# Mutating a nanobody against TagF

The target was the type VI secretion system-associated protein TagF, from Betaproteobacteria.

Target sequence: MLPGESAPGWYGKLPALGDFASRRLPQGFVAAWDGWLQRGLAYSQEHLGAAWLDSFLTAPVWRFVLGERTLDTGAWAGIVLPSVDRVGRYFPLTLCAPLPAFSPTAATLGALTRWTAALEDVARAGLDPLATVDSFDASLAGCPAPLLPATPPSALGDALLRGDAFVRLSGGDGAGLPVVAGDAASHLGAALFAPYTLWWCSGDAGAADGFACHGMPSAAVFARMLQYAPGQA

Starting nanobody, numbered sequentially along the chain: QVQLVESGGGLVQAGGSLRLSCAASGSTFFPFPPGWYRQAPGKQRELVATIELDGSTEYADSVKGRFTISRDNAKNTVYLQMNSLKPEDTAVYYCRHFVLVDGRFRKYWGQGTQVTVSS

Computed backbone of the complex, before any changes:
């Protein structure tokens, strides 16, 4: 990992810990993410009652991308999964990293799918009763988020989002129309995705098995995420 | 490999009592709560009772006040005391435990024990 490159952070509980911990995550992100988790957990506990714990412990590993206008903390990607601390208190474990402005393409989602699979391996090793927090954290630090292309500014993209009746095409210092168009496509993708979150599980044969939301999933959707059974019809 | 063996079922008259046992063999049920489920003919399997590590319990509404779940950690055994039995309690009763294996919470079931409550 190059100097200045961020390693993924984590938040939640591990069997080796007696309480919550967080590393390499800004306090603002942790506060917003925890607020969302707490609302989802509270709602699901009330609505699932005696079935809640079975649903929580058997919930899949959810992989995610958060658009930059969802938690007001920028774009993020990572995983969240069921976990427990040393004294038997249940809470999700989250492994994640910040992203640049995200445009959903085959290339970007392919890279994130491979990365989140690697994160899942790290998380599962960290849940081993013999694992230490330091060994888990070191493994996570060796698994940096993929470098995704920046989303350049695009006057054409901005004009299309506004619905302008006329737009002069200019590539600045000699950029051709294909570059101008390509920049606009990336810009539009990022702009349109920005208020959305994307969620998926690993399924057989790499089939899409997930959903997108405007904003963070509601507490009711969170409860359904706990009961989701990948690979079943 | 975790194995769960239920016992204590049988035929009983309405108003009677039974005590079910679920003996576990294999590694590491801790810290994960065991539970009892039941399945009547033609119905889906339903949760009856669970007991958490801290001793707190949850019950289905239909059995509250009549059934008590308990655990003997020294014997790796979970019990379901069933009092004031009704014909509606007739079902196959299953024990379920969770084990943390390879970073996954794995669910294990027993083979079931029949409880029949005659009117």
């Amino acid at each position: 990992m190059l100097p200045g490159e961020s390693a993924p952070g984590w938040y939640g509980k591990l069997p080796a810990l007696g309480d919550f911990a967080s590393r390499r995550l800004p306090q603002g992100f942790v506060a917003a993410w925890d607020g969302w988790l707490q609302r989802g957990l509270a709602y699901s506990q009330e609505h699932l009652g005696a079935a809640w714990l079975d649903s929580f412990l058997t919930a899949p590993v959810w992989r995610f991308v958060l658009g930059e206008r969802t938690l007001d903390t920028g774009a993020w990607a990572g995983i969240v999964l069921p976990s427990v601390d040393r004294v038997g208190r249940y809470f999700p474990l989250t492994l994640c990293a910040p992203l640049p402005a995200f445009s959903p393409t085959a290339a970007t989602l392919g890279a994130l799918t491979r990365w989140t699979a690697a994160l899942e391996d790290v998380a599962r090793a960290g849940l081993d009763p013999l694992a230490t927090v330091d060994s888990f954290d070191a493994s996570l630090a060796g698994c940096p988020a993929p470098l995704l292309p920046a989303t350049p500014p695009s006057a054409l993209g901005d004009a299309l989002l506004r619905g302008d009746a006329f737009v002069r095409l200019s590539g600045g210092d000699g950029a051709g129309l294909p570059v101008v168009a390509g920049d606009a496509a990336s810009h539009l993708g990022a702009a349109l995705f920005a208020p959305y979150t994307l969620w998926w599980c690993s399924g057989d044969a790499g089939a899409a098995d997930g959903f997108a939301c405007h904003g963070m999933p509601s507490a009711a959707v969170f409860a359904r995420m706990l009961q989701y059974a990948p690979g079943q019809a | 490999q975790v194995q769960l063996v239920e016992s204590g079922g049988g035929l009983v008259q309405a108003g009677g009592s039974l005590r079910l046992s679920c003996a576990a063999s294999g590694s590491t049920f801790f810290p994960f709560p065991p539970g009892w489920y039941r399945q009547a003919p033609g119905k889906q399997r339903e949760l009856v009772a669970t007991i958490e590590l801290d001793g707190s319990t949850e019950y289905a509404d239909s059995v509250k006040g009549r059934f008590t779940i308990s655990r003997d950690n020294a014997k790796n055994t979970v019990y379901l005391q069933m009092n004031s039995l009704k014909p509606e309690d007739t079902a196959v009763y299953y024990c379920r435990h969770f084990v943390l294996v390879d970073g996954r919470f794995r669910k294990y079931w027993g083979q079931g024990t029949q409880v029949t409550v005659s009117s």

All structures and binding outcomes here were computed predictions, not laboratory measurements.

Step 1. Arginine in place of Phe98 and tyrosine in place of Lys107, in the binder's CDR3: a large predicted regression from the starting design. Phe98 had rested against the target's Asp54, Leu57 and Thr58, while Lys107 formed a salt bridge with that aspartate. The variant could not be placed reliably on TagF, so its contacts were unknown, and it was dropped.

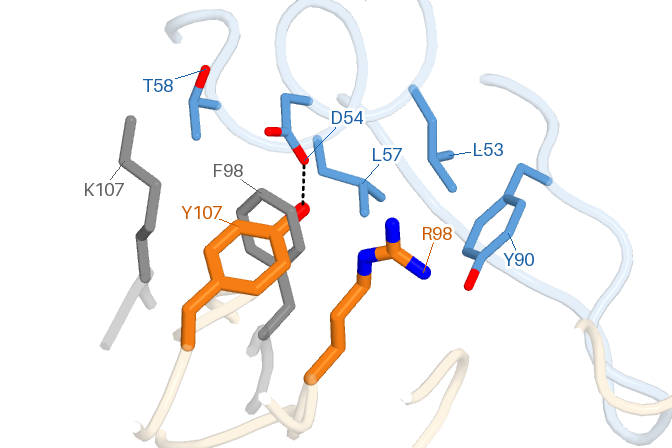
Arginine in place of Phe98 and tyrosine in place of Lys107, with old side chains gray, new ones orange, and target residues including Asp54 and Leu57 blue. The close-ups each come from a single predicted structure, whose polar contacts are dashed; the discussion ignores those that don't recur across predictions.

Step 2. Introducing methionine in place of Phe30 and glutamine in place of Pro33, in CDR1, was predicted to raise binding greatly. Neither residue at position 30 touched TagF consistently. Gln33 kept proline's contact with target Leu53 but left Tyr90, and the binder's Phe32 gained target Val84. Removing a rigid proline may have let the loop settle differently, though neither mutation was tested alone. Both were carried forward.

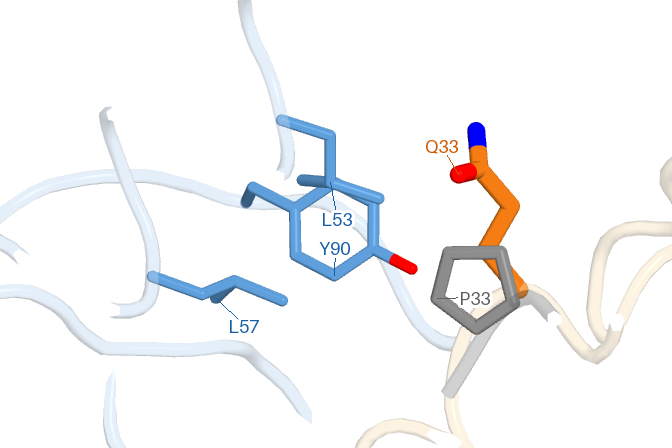
Glutamine in place of Pro33, with target Leu53, Leu57 and Tyr90.

Step 3. The variant with methionine in place of Phe32 and isoleucine in place of Phe105 had much lower predicted affinity and was discarded. In CDR3, Phe105 had covered the target's Leu57, Pro82, Ser83 and Val84; isoleucine reached only Leu57 and Pro82. Met32 kept target Val84 but lost Tyr90. This largely nonpolar patch seemed to suit a broad ring at 105.

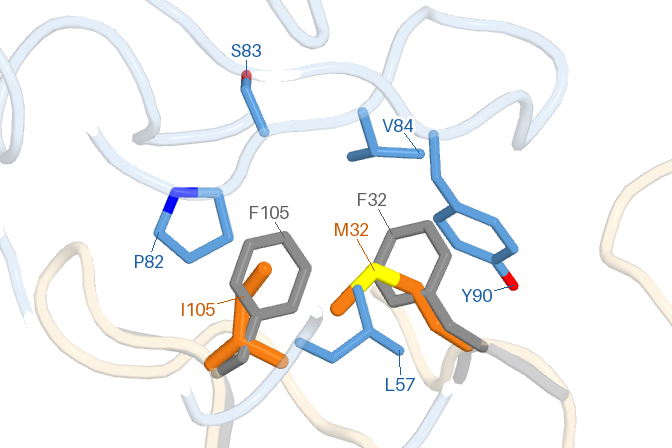
Isoleucine in place of Phe105 and methionine in place of Phe32, with target Leu57, Pro82, Val84 and Tyr90.

Step 4. Valine in place of Phe32, arginine in place of Glu52 and valine in place of Phe98: a predicted regression from the running best. Val32 preserved its position's contacts, but Arg52, in CDR2, lost glutamate's hydrogen bond to target Tyr90, and the short Val98 no longer reached target Asp54. New CDR1 contacts apparently could not compensate, and the running best stood.

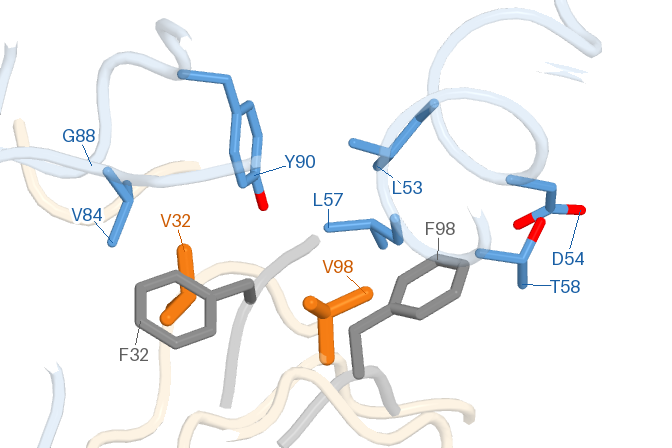
Valine in place of both Phe98 and Phe32, with target Asp54, Leu57, Val84 and Tyr90.

Step 5. Introducing leucine in place of Phe32, tyrosine in place of Phe98 and tyrosine in place of Arg104 raised predicted binding. Leu32 still touched the target's Val84 and Tyr90. Tyr98 added contact with target Leu53 and a hydrogen bond to target Asp54, while Tyr104 lay against target Arg124 without bringing like charges together. Any of these mutations might have helped, and all were kept.

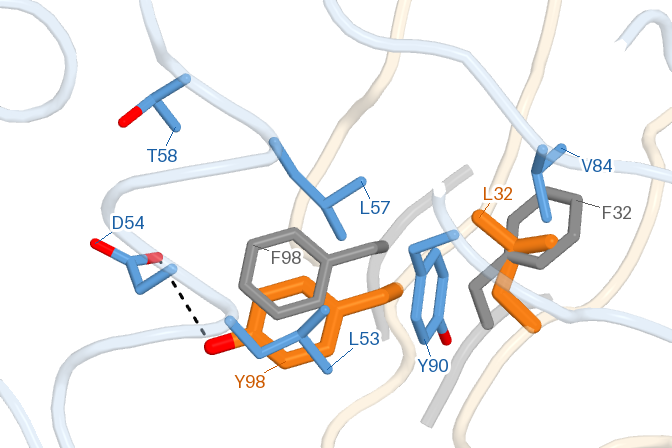
Tyrosine in place of Phe98 and leucine in place of Phe32, with target Leu53, Asp54, Val84 and Tyr90.

Step 6. The variant with leucine in place of Tyr98 and serine in place of Phe105 showed a steep fall in computed affinity. Leu98 lost the hydrogen bond to target Asp54, and small, polar Ser105 retained only target Leu57. The binder's Arg96 gained a salt bridge to that aspartate, seemingly a poor trade for the aromatic rings. Neither mutation was kept.

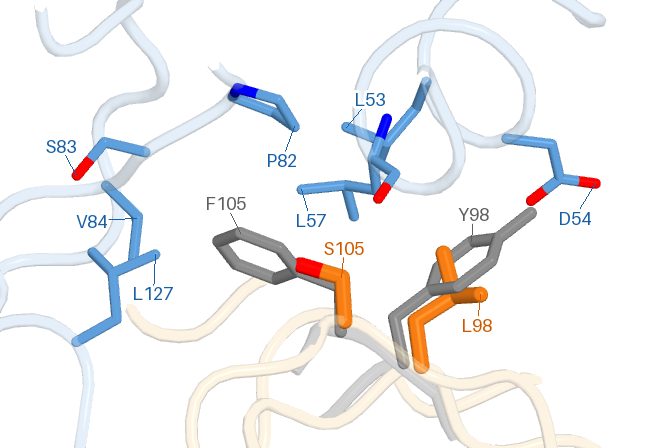
Leucine in place of Tyr98 and serine in place of Phe105, with target Asp54, Leu57, Pro82 and Val84.

Step 7. Methionine in place of Pro34, alanine in place of Thr57 and glycine in place of Asp102: a predicted improvement on the running best. Binder positions 34 and 57 had no lasting contact before or after, and Gly102 only grazed the target's Asp128 and Pro129. Elsewhere, binder Thr28 met target Leu130, and Gln33 gained a backbone hydrogen bond with target Tyr90. The benefit may therefore have come through loop shape. All three mutations were carried forward.

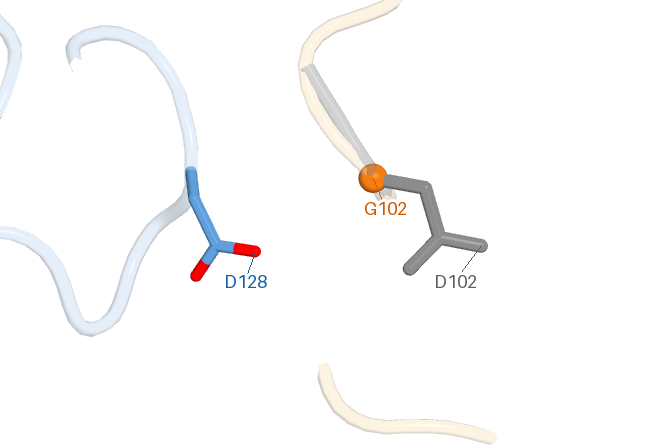
Glycine in place of Asp102, with target Asp128.

Step 8. Introducing arginine in place of Leu32, threonine in place of Tyr98 and tyrosine in place of Phe105 was predicted to lower binding sharply. The old residues had covered target Leu53, Leu57, Pro82 and Val84, a surface probably ill suited to added charge and polarity. No dependable arrangement of the complex emerged to check that idea, and the variant was dropped.

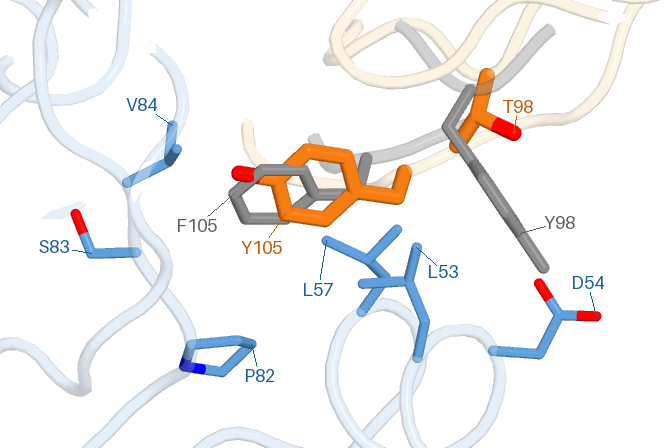
Tyrosine in place of Phe105 and threonine in place of Tyr98, with target Asp54, Leu57, Pro82 and Val84.

Step 9. The variant with glutamine in place of Leu100, leucine in place of Gly102 and glutamine in place of Gly103 had far weaker modelled affinity and was set aside. Leu100 had nestled against the target's Pro15 and Leu127; glutamine instead touched Pro129 and hydrogen-bonded to Leu127's backbone. Leu102 only skimmed TagF, Gln103 kept the backbone bond to target Arg124, and CDR1 lost some contacts. Giving up nonpolar packing at 100 plausibly contributed.

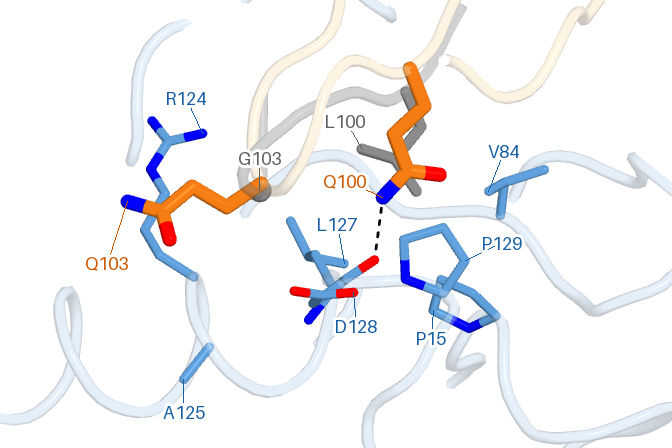
Glutamine in place of both Leu100 and Gly103, with target Pro15, Arg124, Leu127 and Pro129.

Step 10. Lysine in place of Gly103 and proline in place of Phe105: a large predicted regression from the running best. Lys103 touched the target's Arg124 and Ala125 but lost glycine's backbone hydrogen bond to Arg124. Pro105 reached only target Leu57, again suggesting that the ring's spread across Pro82 to Val84 mattered. Both mutations were discarded.

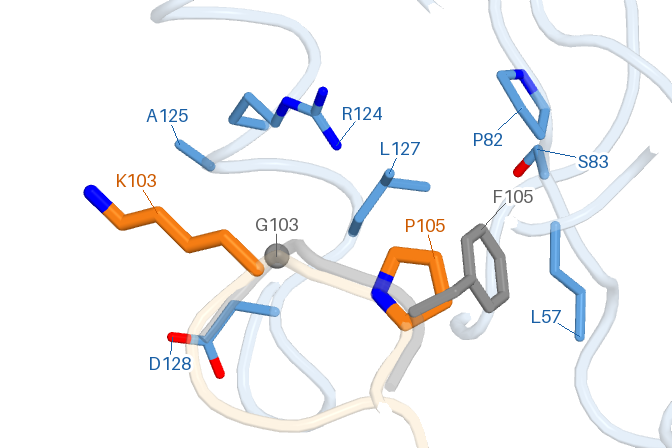
Proline in place of Phe105 and lysine in place of Gly103, with target Leu57, Pro82, Arg124 and Ala125.

Step 11. Introducing tyrosine in place of Met30 and isoleucine in place of the binder's Leu53 lowered predicted binding. Met30 had by now settled against the target's Val84, Arg86 and Pro129; tyrosine packed only against Pro129, though it hydrogen-bonded to Arg86's backbone. In CDR2, Ile53 kept target Val87 but lost Gly88. The lost packing may have outweighed the new bond, and the running best stayed.

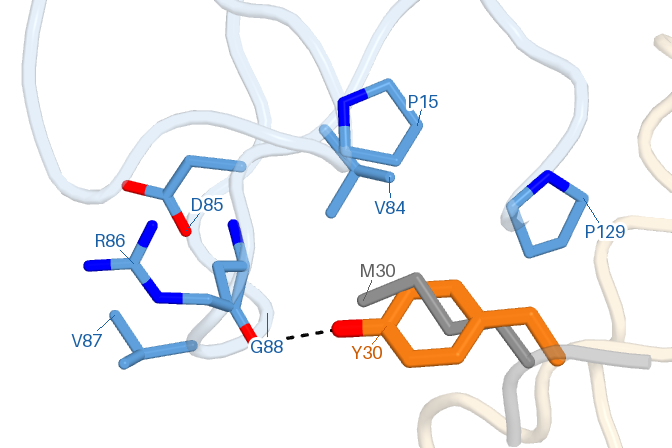
Tyrosine in place of Met30, with target Val84, Arg86 and Pro129.

Step 12. The variant with phenylalanine in place of Tyr98 and arginine in place of Tyr104 was about neutral for predicted affinity and was not adopted. Phe98 kept the packing without the hydrogen bond to target Asp54, and Arg104 still touched target Arg124 despite their like charges. Undoing these parts of step 5 cost little, hinting that Leu32 had mattered there, although the design had since changed.

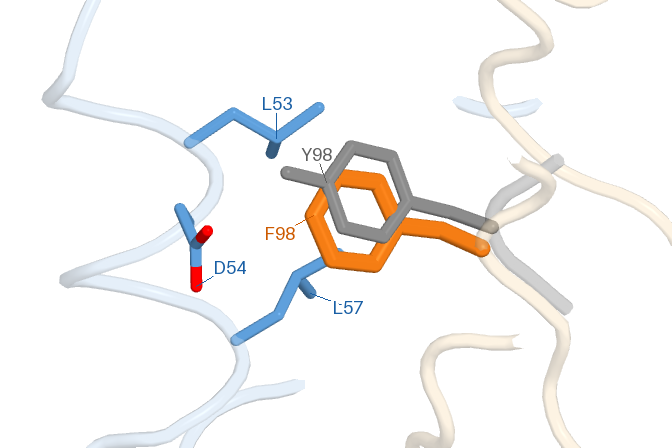
Phenylalanine in place of Tyr98, with target Leu53, Asp54 and Leu57.

Step 13. Glutamate in place of Gly102 and arginine in place of Tyr104: essentially no predicted change from the running best, which was retained. Glu102 lost glycine's faint contact with the target's Asp128 and Pro129, and Arg104 again sat against target Arg124. Tolerance of glutamate suggested that removing the charge at 102 did not by itself explain step 7.

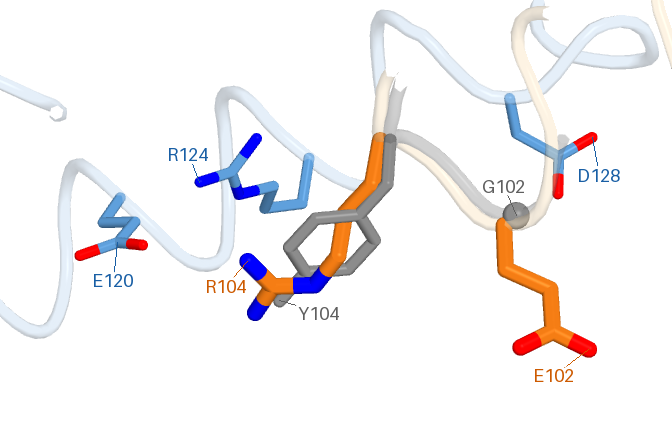
Arginine in place of Tyr104 and glutamate in place of Gly102, with target Glu120, Arg124 and Asp128.

Step 14. Introducing arginine in place of Tyr98, tyrosine in place of Leu100 and glutamate in place of Tyr104 cut computed binding severely. Arg98 formed a salt bridge with target Asp54 but left Leu57, Tyr100 lost target Pro15, and Glu104 did not engage target Arg124. Binder Thr28 and Gln33 also lost contacts. Charge pairing apparently could not replace close fit, and the variant was dropped.

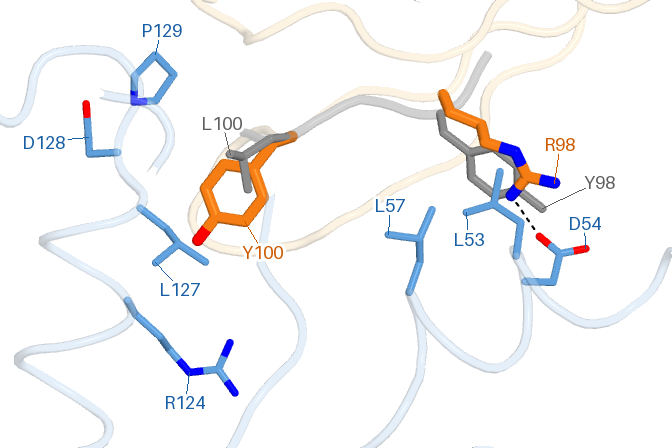
Arginine in place of Tyr98 and tyrosine in place of Leu100, with target Asp54, Leu57 and Leu127.

Step 15. The variant with tryptophan in place of Leu32 and glycine in place of the binder's Asp54 had much lower predicted affinity. Trp32 kept target Val84 and added Pro15, while Gly54 turned a glancing contact with target Val87 into a hydrogen bond between backbones. However, binder Met30 lost target Val84 and Arg86, and Thr28 lost target Leu130, perhaps because bulky tryptophan displaced CDR1. Neither mutation was kept.

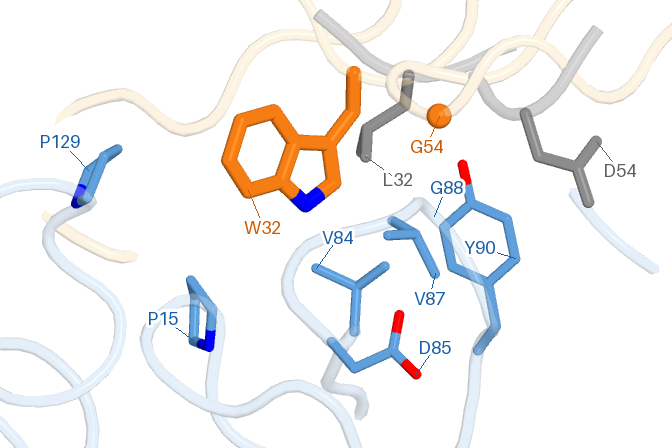
Tryptophan in place of Leu32 and glycine in place of binder Asp54, with target Pro15, Val84 and Val87.

Step 16. Leucine in place of Met30 and aspartate in place of Tyr104: a predicted regression from the running best. Branched Leu30 held target Pro129 but lost Val84 and Arg86, possibly lacking methionine's reach. Asp104 made a salt bridge with target Arg124, but binder Gly103 lost its backbone hydrogen bond to that residue. Both mutations were dropped.

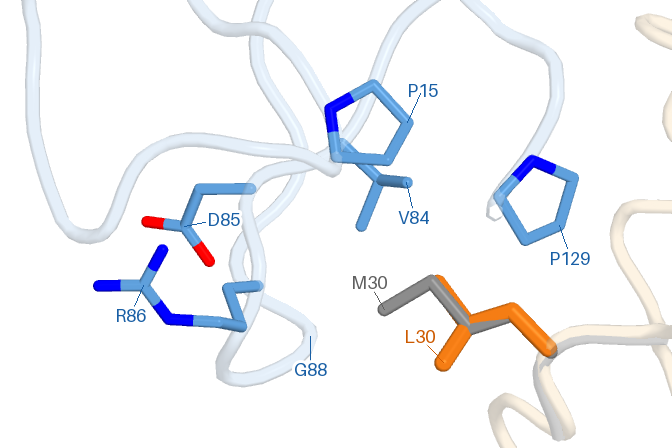
Leucine in place of Met30, with target Val84, Arg86 and Pro129.

The overall best was the design from step 7, carrying Met30, Leu32, Gln33, Met34, Ala57, Tyr98, Gly102 and Tyr104. It was predicted to bind far better than the start, with a confidently modelled interface.

Final sequence: QVQLVESGGGLVQAGGSLRLSCAASGSTFMPLQMGWYRQAPGKQRELVATIELDGSAEYADSVKGRFTISRDNAKNTVYLQMNSLKPEDTAVYYCRHYVLVGGYFRKYWGQGTQVTVSS

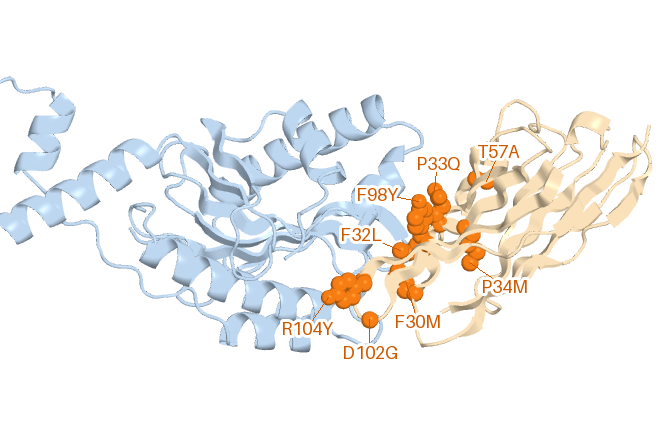
The final complex, with TagF pale blue, the binder pale orange, and side chains that differ from the start as orange spheres.

What did TagF want from a binder? Because mutations always came in groups, the preferences at single positions remained inferences. In CDR3, the predictions favored phenylalanine at 105 across target Leu57 and Pro82 to Val84, tyrosine or phenylalanine at 98 against the target helix bearing Leu53, Asp54 and Leu57, and leucine at 100 against target Pro15 and Leu127. Gly103's backbone bond to target Arg124 and Lys107's salt bridge to target Asp54 accompanied that packing. Position 104 accepted tyrosine or arginine, and 102 glycine or glutamate.

In CDR1, they favored flexible methionine at 30 and medium-sized, nonpolar leucine at 32 around target Val84, with glutamine at 33 beside target Leu53 and Tyr90, and Thr28 on target Leu130. In CDR2, Glu52 hydrogen-bonded to target Tyr90, and the binder's Leu53 covered target Val87 and Gly88. The predictions went against designs that removed the ring at 98 or 105, put tryptophan or arginine at 32, placed an acid at 104, or gave up nonpolar packing for a new hydrogen bond or salt bridge.